# Mutations in a minibinder against an ArsR family transcriptional regulator

The binder covers a surface of an ArsR family transcriptional regulator where hydrophobic and charged helical side chains lie beside polar strand residues and an asparagine-bearing loop. All structures are modelled, and whether a mutation strengthens, weakens or maintains binding is decided by computation rather than measurement.

Target sequence: MSDYLEKRVKPIRRAIILGFLERSKAYTSNADILMSVINGTPDGVTAYYSEVVEDLRWLEEKGYVVLNGLNTIVVEATPAGRRIARRENVDPGIARDTPEV

Starting binder, 75 residues: SINYRYTPEEIKTEIELLIGHYEQFVETKDSVSRKALESALRILKALDRSGQLSPADRAKFLEYAGKAEAFLAAN

The binder's N-terminal loop and the start of helix 1 meet target L70, N71 and T72. Helix 1 continues across target T28, S29 and N30 toward F20 and K25, while helix 2 faces target F20, I33, S36 and V37. Each step mutates the binder and is compared with the baseline, the best design up to that point.

## Step 1: R5F and E10D

R5, in the N-terminal loop, hydrogen-bonds through its backbone to target N71. E10, in helix 1, rests against target L70, N71 and T72 and hydrogen-bonds to the L70 and N71 backbone and to N71 itself. Judged against the baseline, R5F with E10D confers diminished predicted binding. F5 keeps the backbone bond, but D10 retains only a bond to the target N71 backbone and contact with T72. Aspartate, one methylene shorter, probably cannot span the loop, although F5 may share the blame.

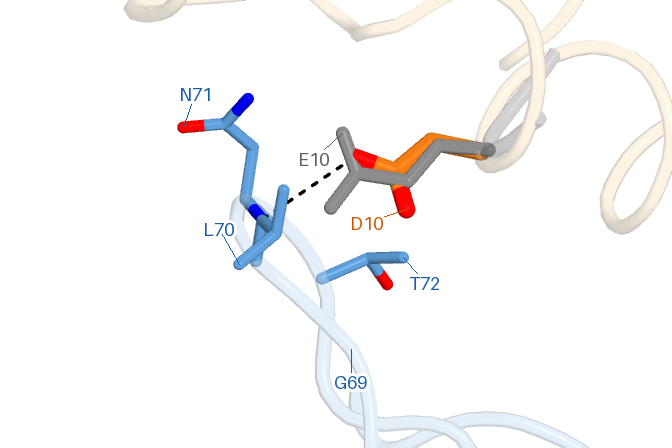
E10D beside target G69, L70, N71 and T72, with the old side chain gray, the new one orange and target residues blue. Throughout, dashed lines are the polar contacts of just the one model drawn; the discussion ignores those that don't recur across predictions.

## Step 2: E10L and I43E

E10 grips the target loop, while I43 in helix 2 only grazes target N30, D32 and I33. As far as predicted binding goes, the pair is highly detrimental. No reliable complex emerges. Leucine cannot accept glutamate's hydrogen bonds, and E43 might be repelled by target D32.

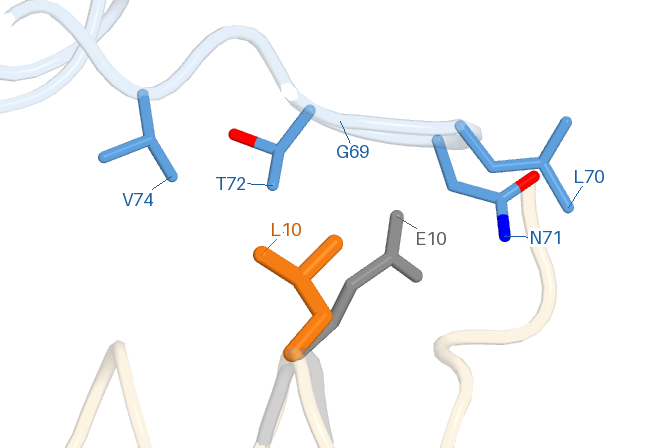
E10L overlaid on the earlier design's pose, with target L70, N71, T72 and V74.

## Step 3: E14K and K35N

E14 in helix 1 hydrogen-bonds to target N30, and K35 in helix 2 lies against target G40. Once both mutations are introduced, the modelled interaction weakens sharply. The binder's placement becomes uncertain. Replacing an acceptor with a positively charged donor may spoil the bond to target N30, but K35N could also contribute.

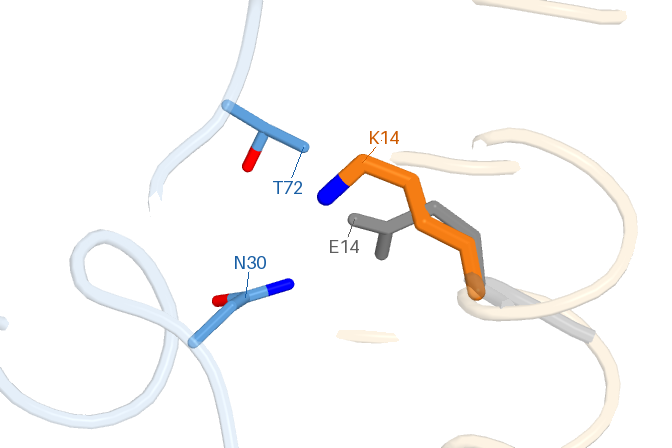
E14K overlaid on the earlier design's pose, near target N30 and T72.

## Step 4: E10Y and S39L

E10 bonds to the target loop, and S39 in helix 2 touches target I33 and hydrogen-bonds to target S36. The call for this pair is that predicted binding is far down. The model settles on no dependable arrangement. Tyrosine lacks the carboxylate, and either larger side chain might crowd the interface.

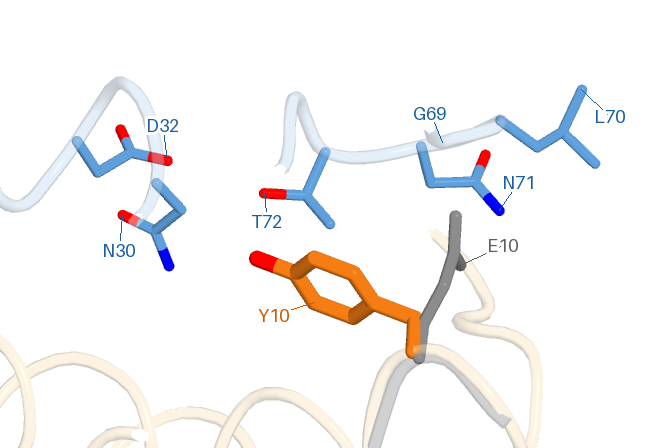
E10Y overlaid on the earlier design's pose, among target N30, D32, L70, N71 and T72.

## Step 5: Y4R and S39A

Y4, in the N-terminal loop, leans on target N71, while S39 contacts target I33 and S36. With Y4R and S39A in place, the binder is predicted to outbind the baseline. R4 keeps the contact with target N71 and adds a hydrogen bond to its backbone. A39 gives up the bond to target S36 but stays against I33. The new loop bond and alanine's helix preference could each help. Both mutations enter the baseline.

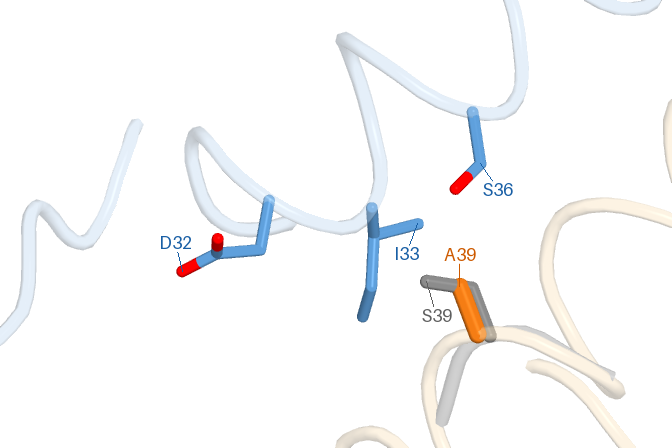
S39A beside target D32, I33 and S36.

## Step 6: Q24L and S33D

Q24 in helix 1 touches target F20 and hydrogen-bonds to the target R23 backbone, while S33 in helix 2 only brushes R23. Judged against the baseline, the pair confers greatly improved predicted binding. L24 nestles against target F20 and R23, and D33 forms a salt bridge with R23. Binder A40 gains contact with target I33, while binder V32 leaves F20. The mutations plausibly complement each other, with leucine covering nonpolar surface and aspartate pairing with the arginine's charge. Both are carried forward.

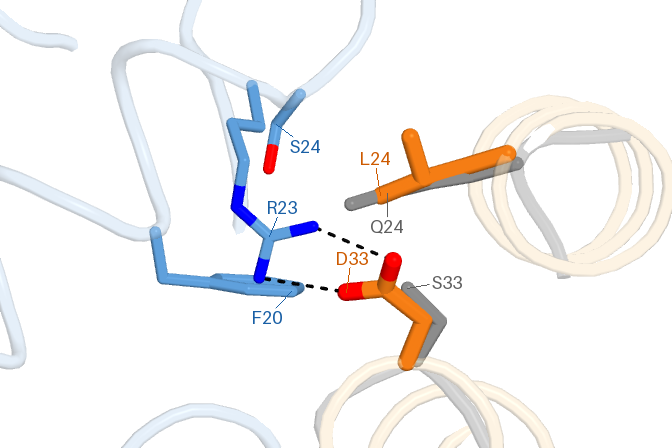
Q24L and S33D with target F20, R23 and S24.

## Step 7: K35Q and A40L

In helix 2, K35 now only skims target S36 and G40, and A40 sits against target I33. For predicted binding, these mutations are strongly detrimental. The binder docks differently: L40 still meets target I33, but Q35 touches target F20 and V101 and hydrogen-bonds to R23 and the V101 backbone. Leucine may be too large for the original fit, and the new bonds apparently do not compensate.

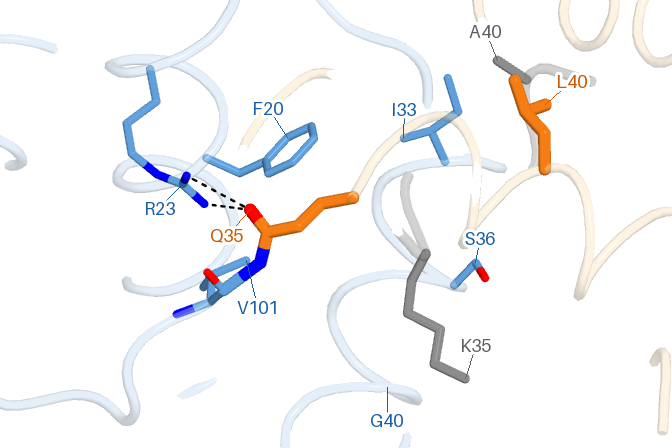
K35Q and A40L with target F20, R23, I33, S36, G40 and V101.

## Step 8: H21W and D30F

H21 in helix 1 lies against target F20 and I33 and hydrogen-bonds to target S29. D30, in the loop between the helices, now has only marginal contact with target R23. Once both are replaced, the predicted interaction weakens severely. No trustworthy binding mode is found. Tryptophan probably overfills a site where histidine supplies both a compact ring and a polar partner, though F30 may also matter.

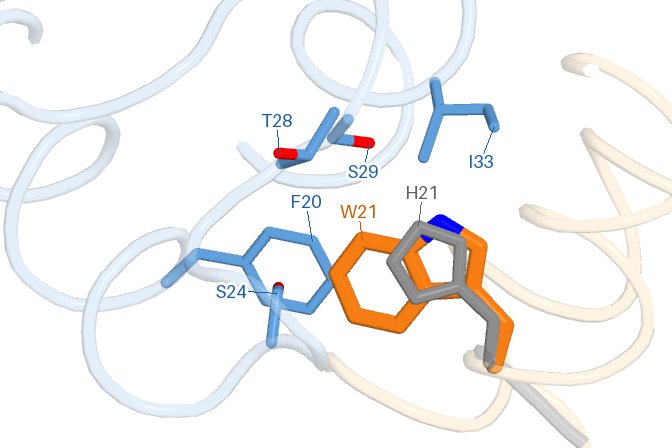
H21W overlaid on the earlier design's pose, among target F20, S24, T28, S29 and I33.

## Step 9: Y6N and E10S

Y6, in the N-terminal loop, covers target N71 and T72 beside the hydrogen bonds of E10. Here the computed call is that binding is steeply down. N6 scarcely reaches target N71, S10 makes no lasting contact, and binder R4 no longer rests on N71. Both replacements seem too short to hold this loop.

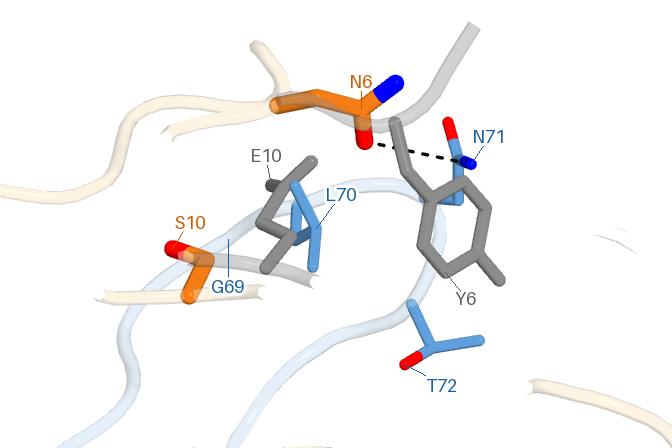
E10S and Y6N facing target G69, L70, N71 and T72.

## Step 10: Y6W and A40M

Y6 rests on target N71 and T72, and A40 on target I33. With both mutations in place, the binder is expected to underperform the baseline by a wide margin. The complex cannot be modelled with confidence. Each mutation adds bulk at an existing contact, so either could obstruct docking.

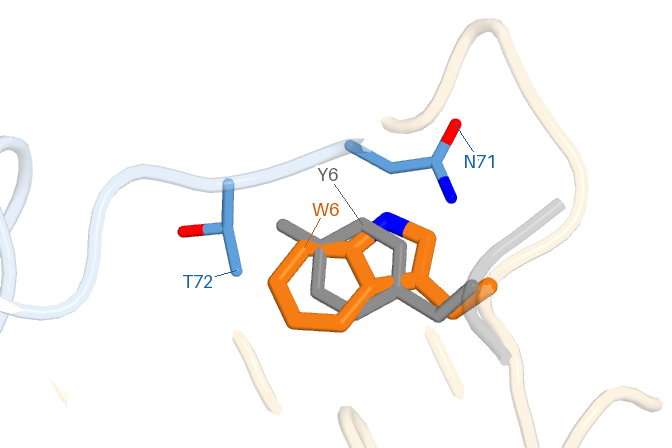
Y6W overlaid on the earlier design's pose, beside target N71 and T72.

## Step 11: L24W and D33H

L24 contacts target F20 and R23, and D33 pairs with the charge of R23. Against the baseline, these mutations confer much diminished predicted binding. W24 only grazes target R23, S24 and K25, while H33 touches F20 and forms no salt bridge. Binder H21 loses its bond to target S29, and binder A40 leaves target I33, suggesting that the disturbance spreads across the interface.

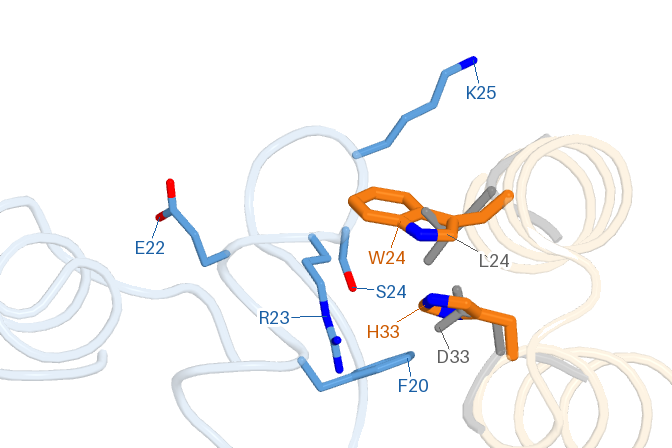
L24W and D33H near target F20, E22, R23, S24 and K25.

## Step 12: E10Q and D30G

E10 hydrogen-bonds to target L70 and N71, while D30 lies at the fringe of target R23. In terms of predicted binding, the pair is very detrimental. The binder has no well-defined position. Glutamine keeps glutamate's length, so the charge or the second acceptor oxygen may be important, although glycine could also loosen the binder's loop.

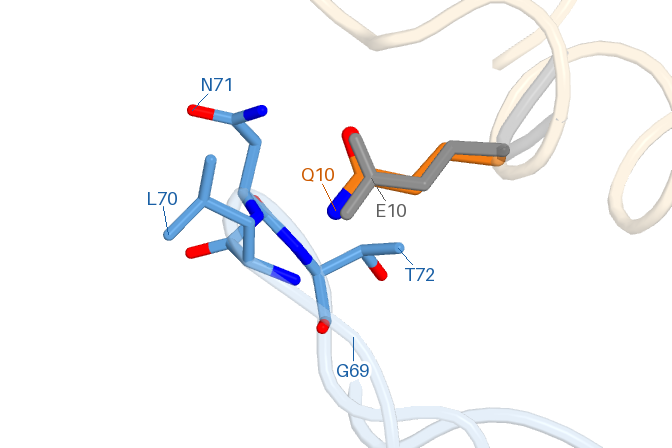
E10Q overlaid on the earlier design's pose, with target G69, L70, N71 and T72.

## Step 13: E23Q and L24V

E23 in helix 1 forms a salt bridge with target K25, and its neighbor L24 covers target F20 and R23. Once the pair is introduced, the modelled interaction weakens. Q23 and V24 both touch target K25, but the salt bridge and leucine's contacts are gone, as is that of binder A40 with target I33. The lost charge and valine's shorter reach are both plausible causes.

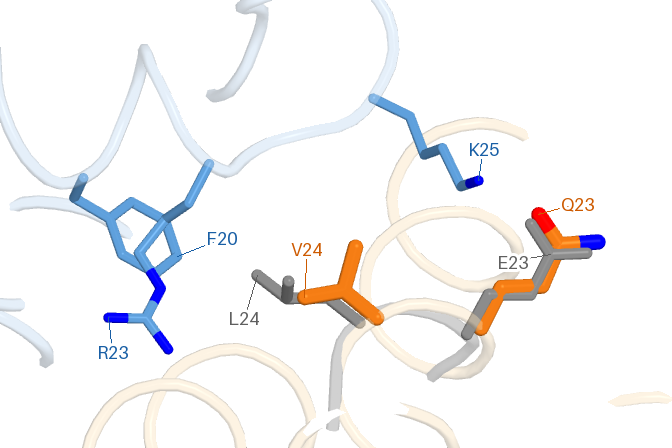
L24V and E23Q with target F20, R23 and K25.

## Step 14: D30N and A40L

D30 is only just in contact with target R23, and A40 abuts target I33. The call is that predicted binding is far down. N30 of the binder remains peripheral, and L40 still touches target I33. However, binder L17 and H21 both lose target I33, and H21 loses its bond to target S29. As no larger residue tried at position 40 fares well, leucine likely props helix 1 away from the target.

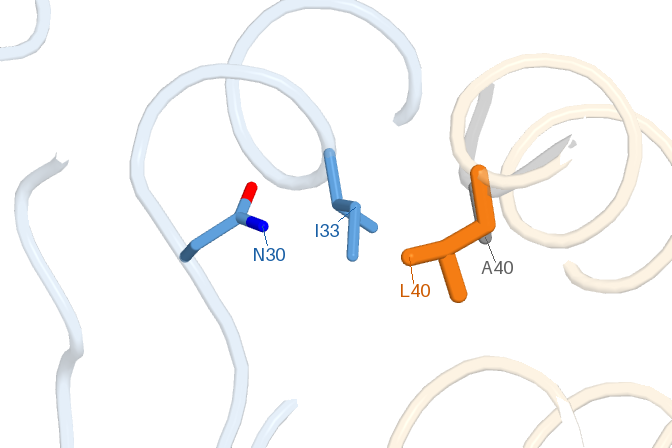
A40L beside target N30 and I33.

## Step 15: L24N and D33Y

L24 shields target F20 and R23, next to the salt bridge between D33 and R23. With these mutations, the binder is predicted to fall well short of the baseline. N24 and Y33 both hydrogen-bond to the target R23 backbone, Y33 lies against F20 and R23, and binder V32 regains F20. Yet the salt bridge disappears, along with the bond from binder H21 to target S29 and the contact of binder A40 with target I33. Backbone bonds seem a poor exchange for these interactions.

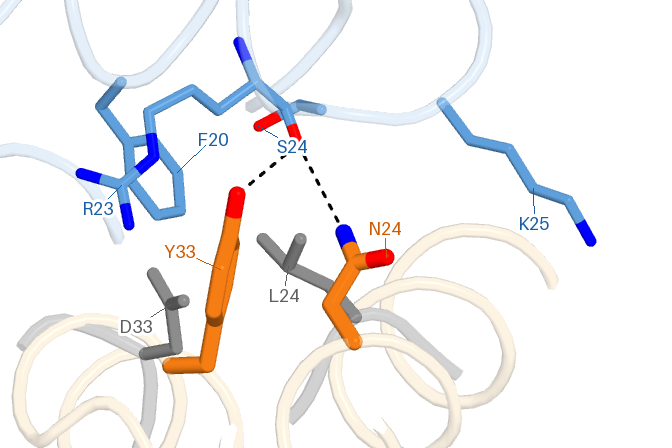
D33Y and L24N with target F20, R23, S24 and K25.

## Step 16: Y6F and S31P

Y6 lies over target N71 and T72, and S31, at the start of helix 2, brushes target V101. Judged against the baseline, the pair confers essentially no change in predicted binding. F6 keeps both contacts, suggesting that the ring matters more than the hydroxyl. P31 has no steady contact, and binder I43 loses contact with target D32. Neither mutation is retained.

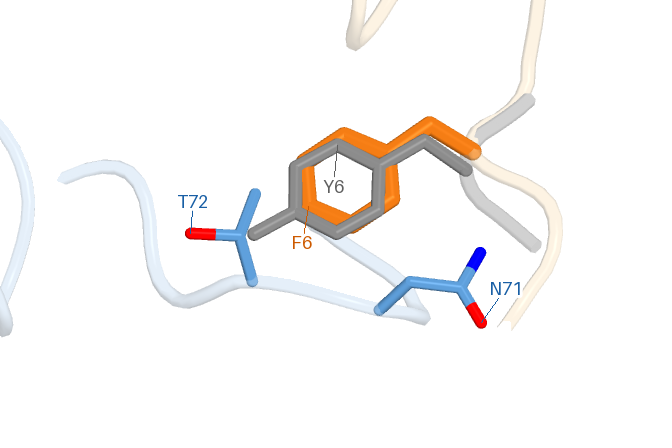
Y6F beside target N71 and T72.

## Step 17: R5Y and A36V

R5 bonds through its backbone to target N71, and A36 in helix 2 sits against target F20. As far as computed binding goes, the pair is severely detrimental. No convincing docked structure results. Tyrosine could in principle keep the backbone bond, so suspicion falls more on branched valine crowding target F20, though neither is tested alone.

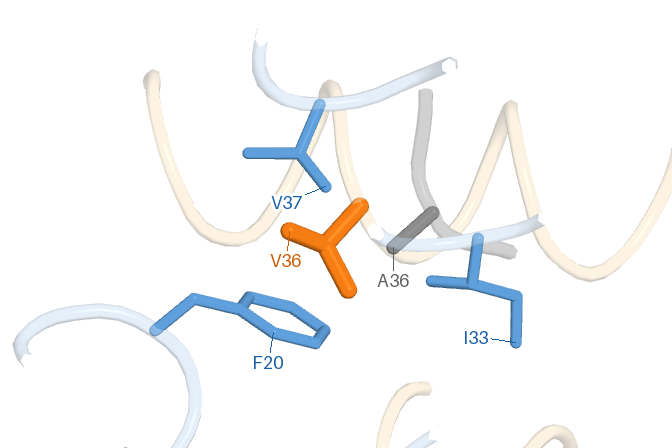
A36V overlaid on the earlier design's pose, near target F20, I33 and V37.

## Step 18: R5E and L24Q

R5 makes its backbone bond to target N71, and L24 rests on target F20 and R23. Once R5E and L24Q are introduced, the predicted interaction weakens greatly. E5 preserves the bond. Q24 hydrogen-bonds to the target R23 backbone but lacks leucine's nonpolar contacts, while binder V32 returns to target F20. Since D33 remains, the aspartate appears insufficient without leucine, although the charge reversal at position 5 may contribute.

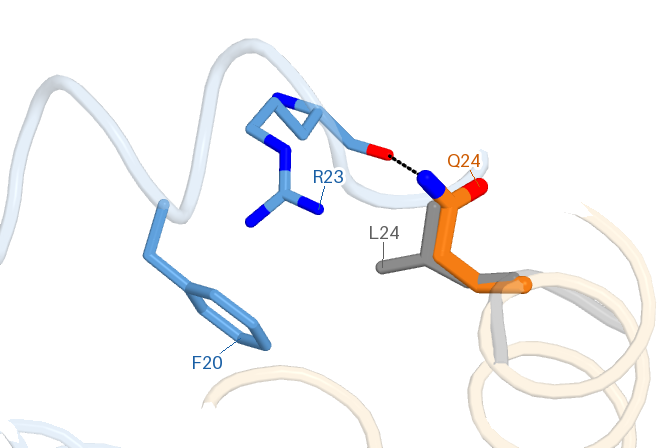
L24Q with target F20 and R23.

## Step 19: E10D and D30E

E10 holds target L70, N71 and T72, whereas D30 hardly reaches target R23. The call for this pair is that predicted binding is sharply down. The modelled placement is unreliable. Both mutations preserve charge, pointing to side-chain length, and the bonds lost by D10 in step 1 make position 10 the likelier cause.

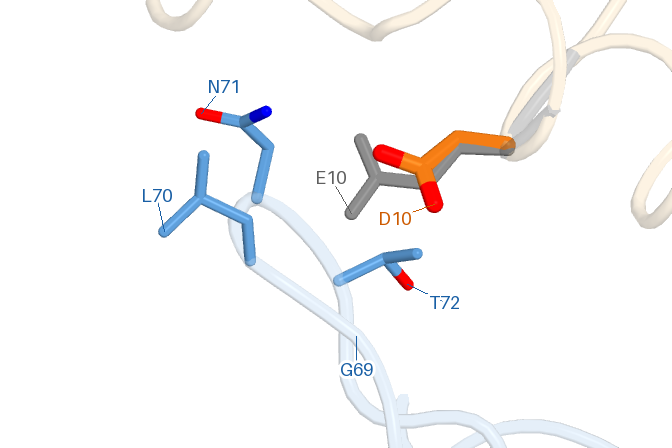
E10D overlaid on the earlier design's pose, with target G69, L70, N71 and T72.

## The final design

The best design is the one from step 6, carrying Y4R, Q24L, S33D and S39A. It is predicted to bind far better than the start, with a confidently modelled interface.

Final sequence: SINRRYTPEEIKTEIELLIGHYELFVETKDSVDRKALEAALRILKALDRSGQLSPADRAKFLEYAGKAEAFLAAN

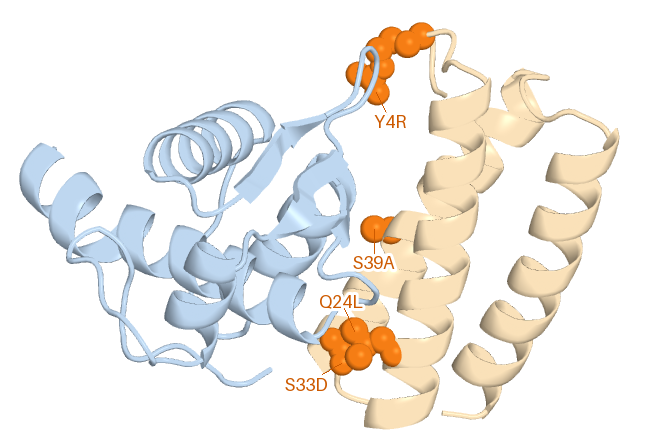
The final complex, with the target pale blue, the binder pale orange and side chains that differ from the start as orange spheres.

## What the target wants from a binder

Mutations come in pairs throughout, so preferences at single positions are inferences. At the target's L70–T72 loop, the predictions favor glutamate at binder position 10, where every variant with a shorter, neutral or hydrophobic replacement does worse. They also favor arginine at 4 and a tyrosine or phenylalanine ring at 6. Position 5 bonds through its backbone, but no variant replacing its arginine matches the baseline.

Around target F20, R23 and K25, the predictions favor leucine at binder position 24, flanked by glutamate at 23 and aspartate at 33 for the two salt bridges. In the center, binder E14 and H21 supply hydrogen bonds to target N30 and S29, while L17 and H21 cover target I33. Alanines at binder positions 36, 39 and 40 appear to let helix 2 sit close to target F20 and I33.

The predictions argue against enlarging those alanines, placing tryptophan at 6, 21 or 24, removing the interface carboxylates, or trading the nonpolar contacts of L24 for a backbone hydrogen bond.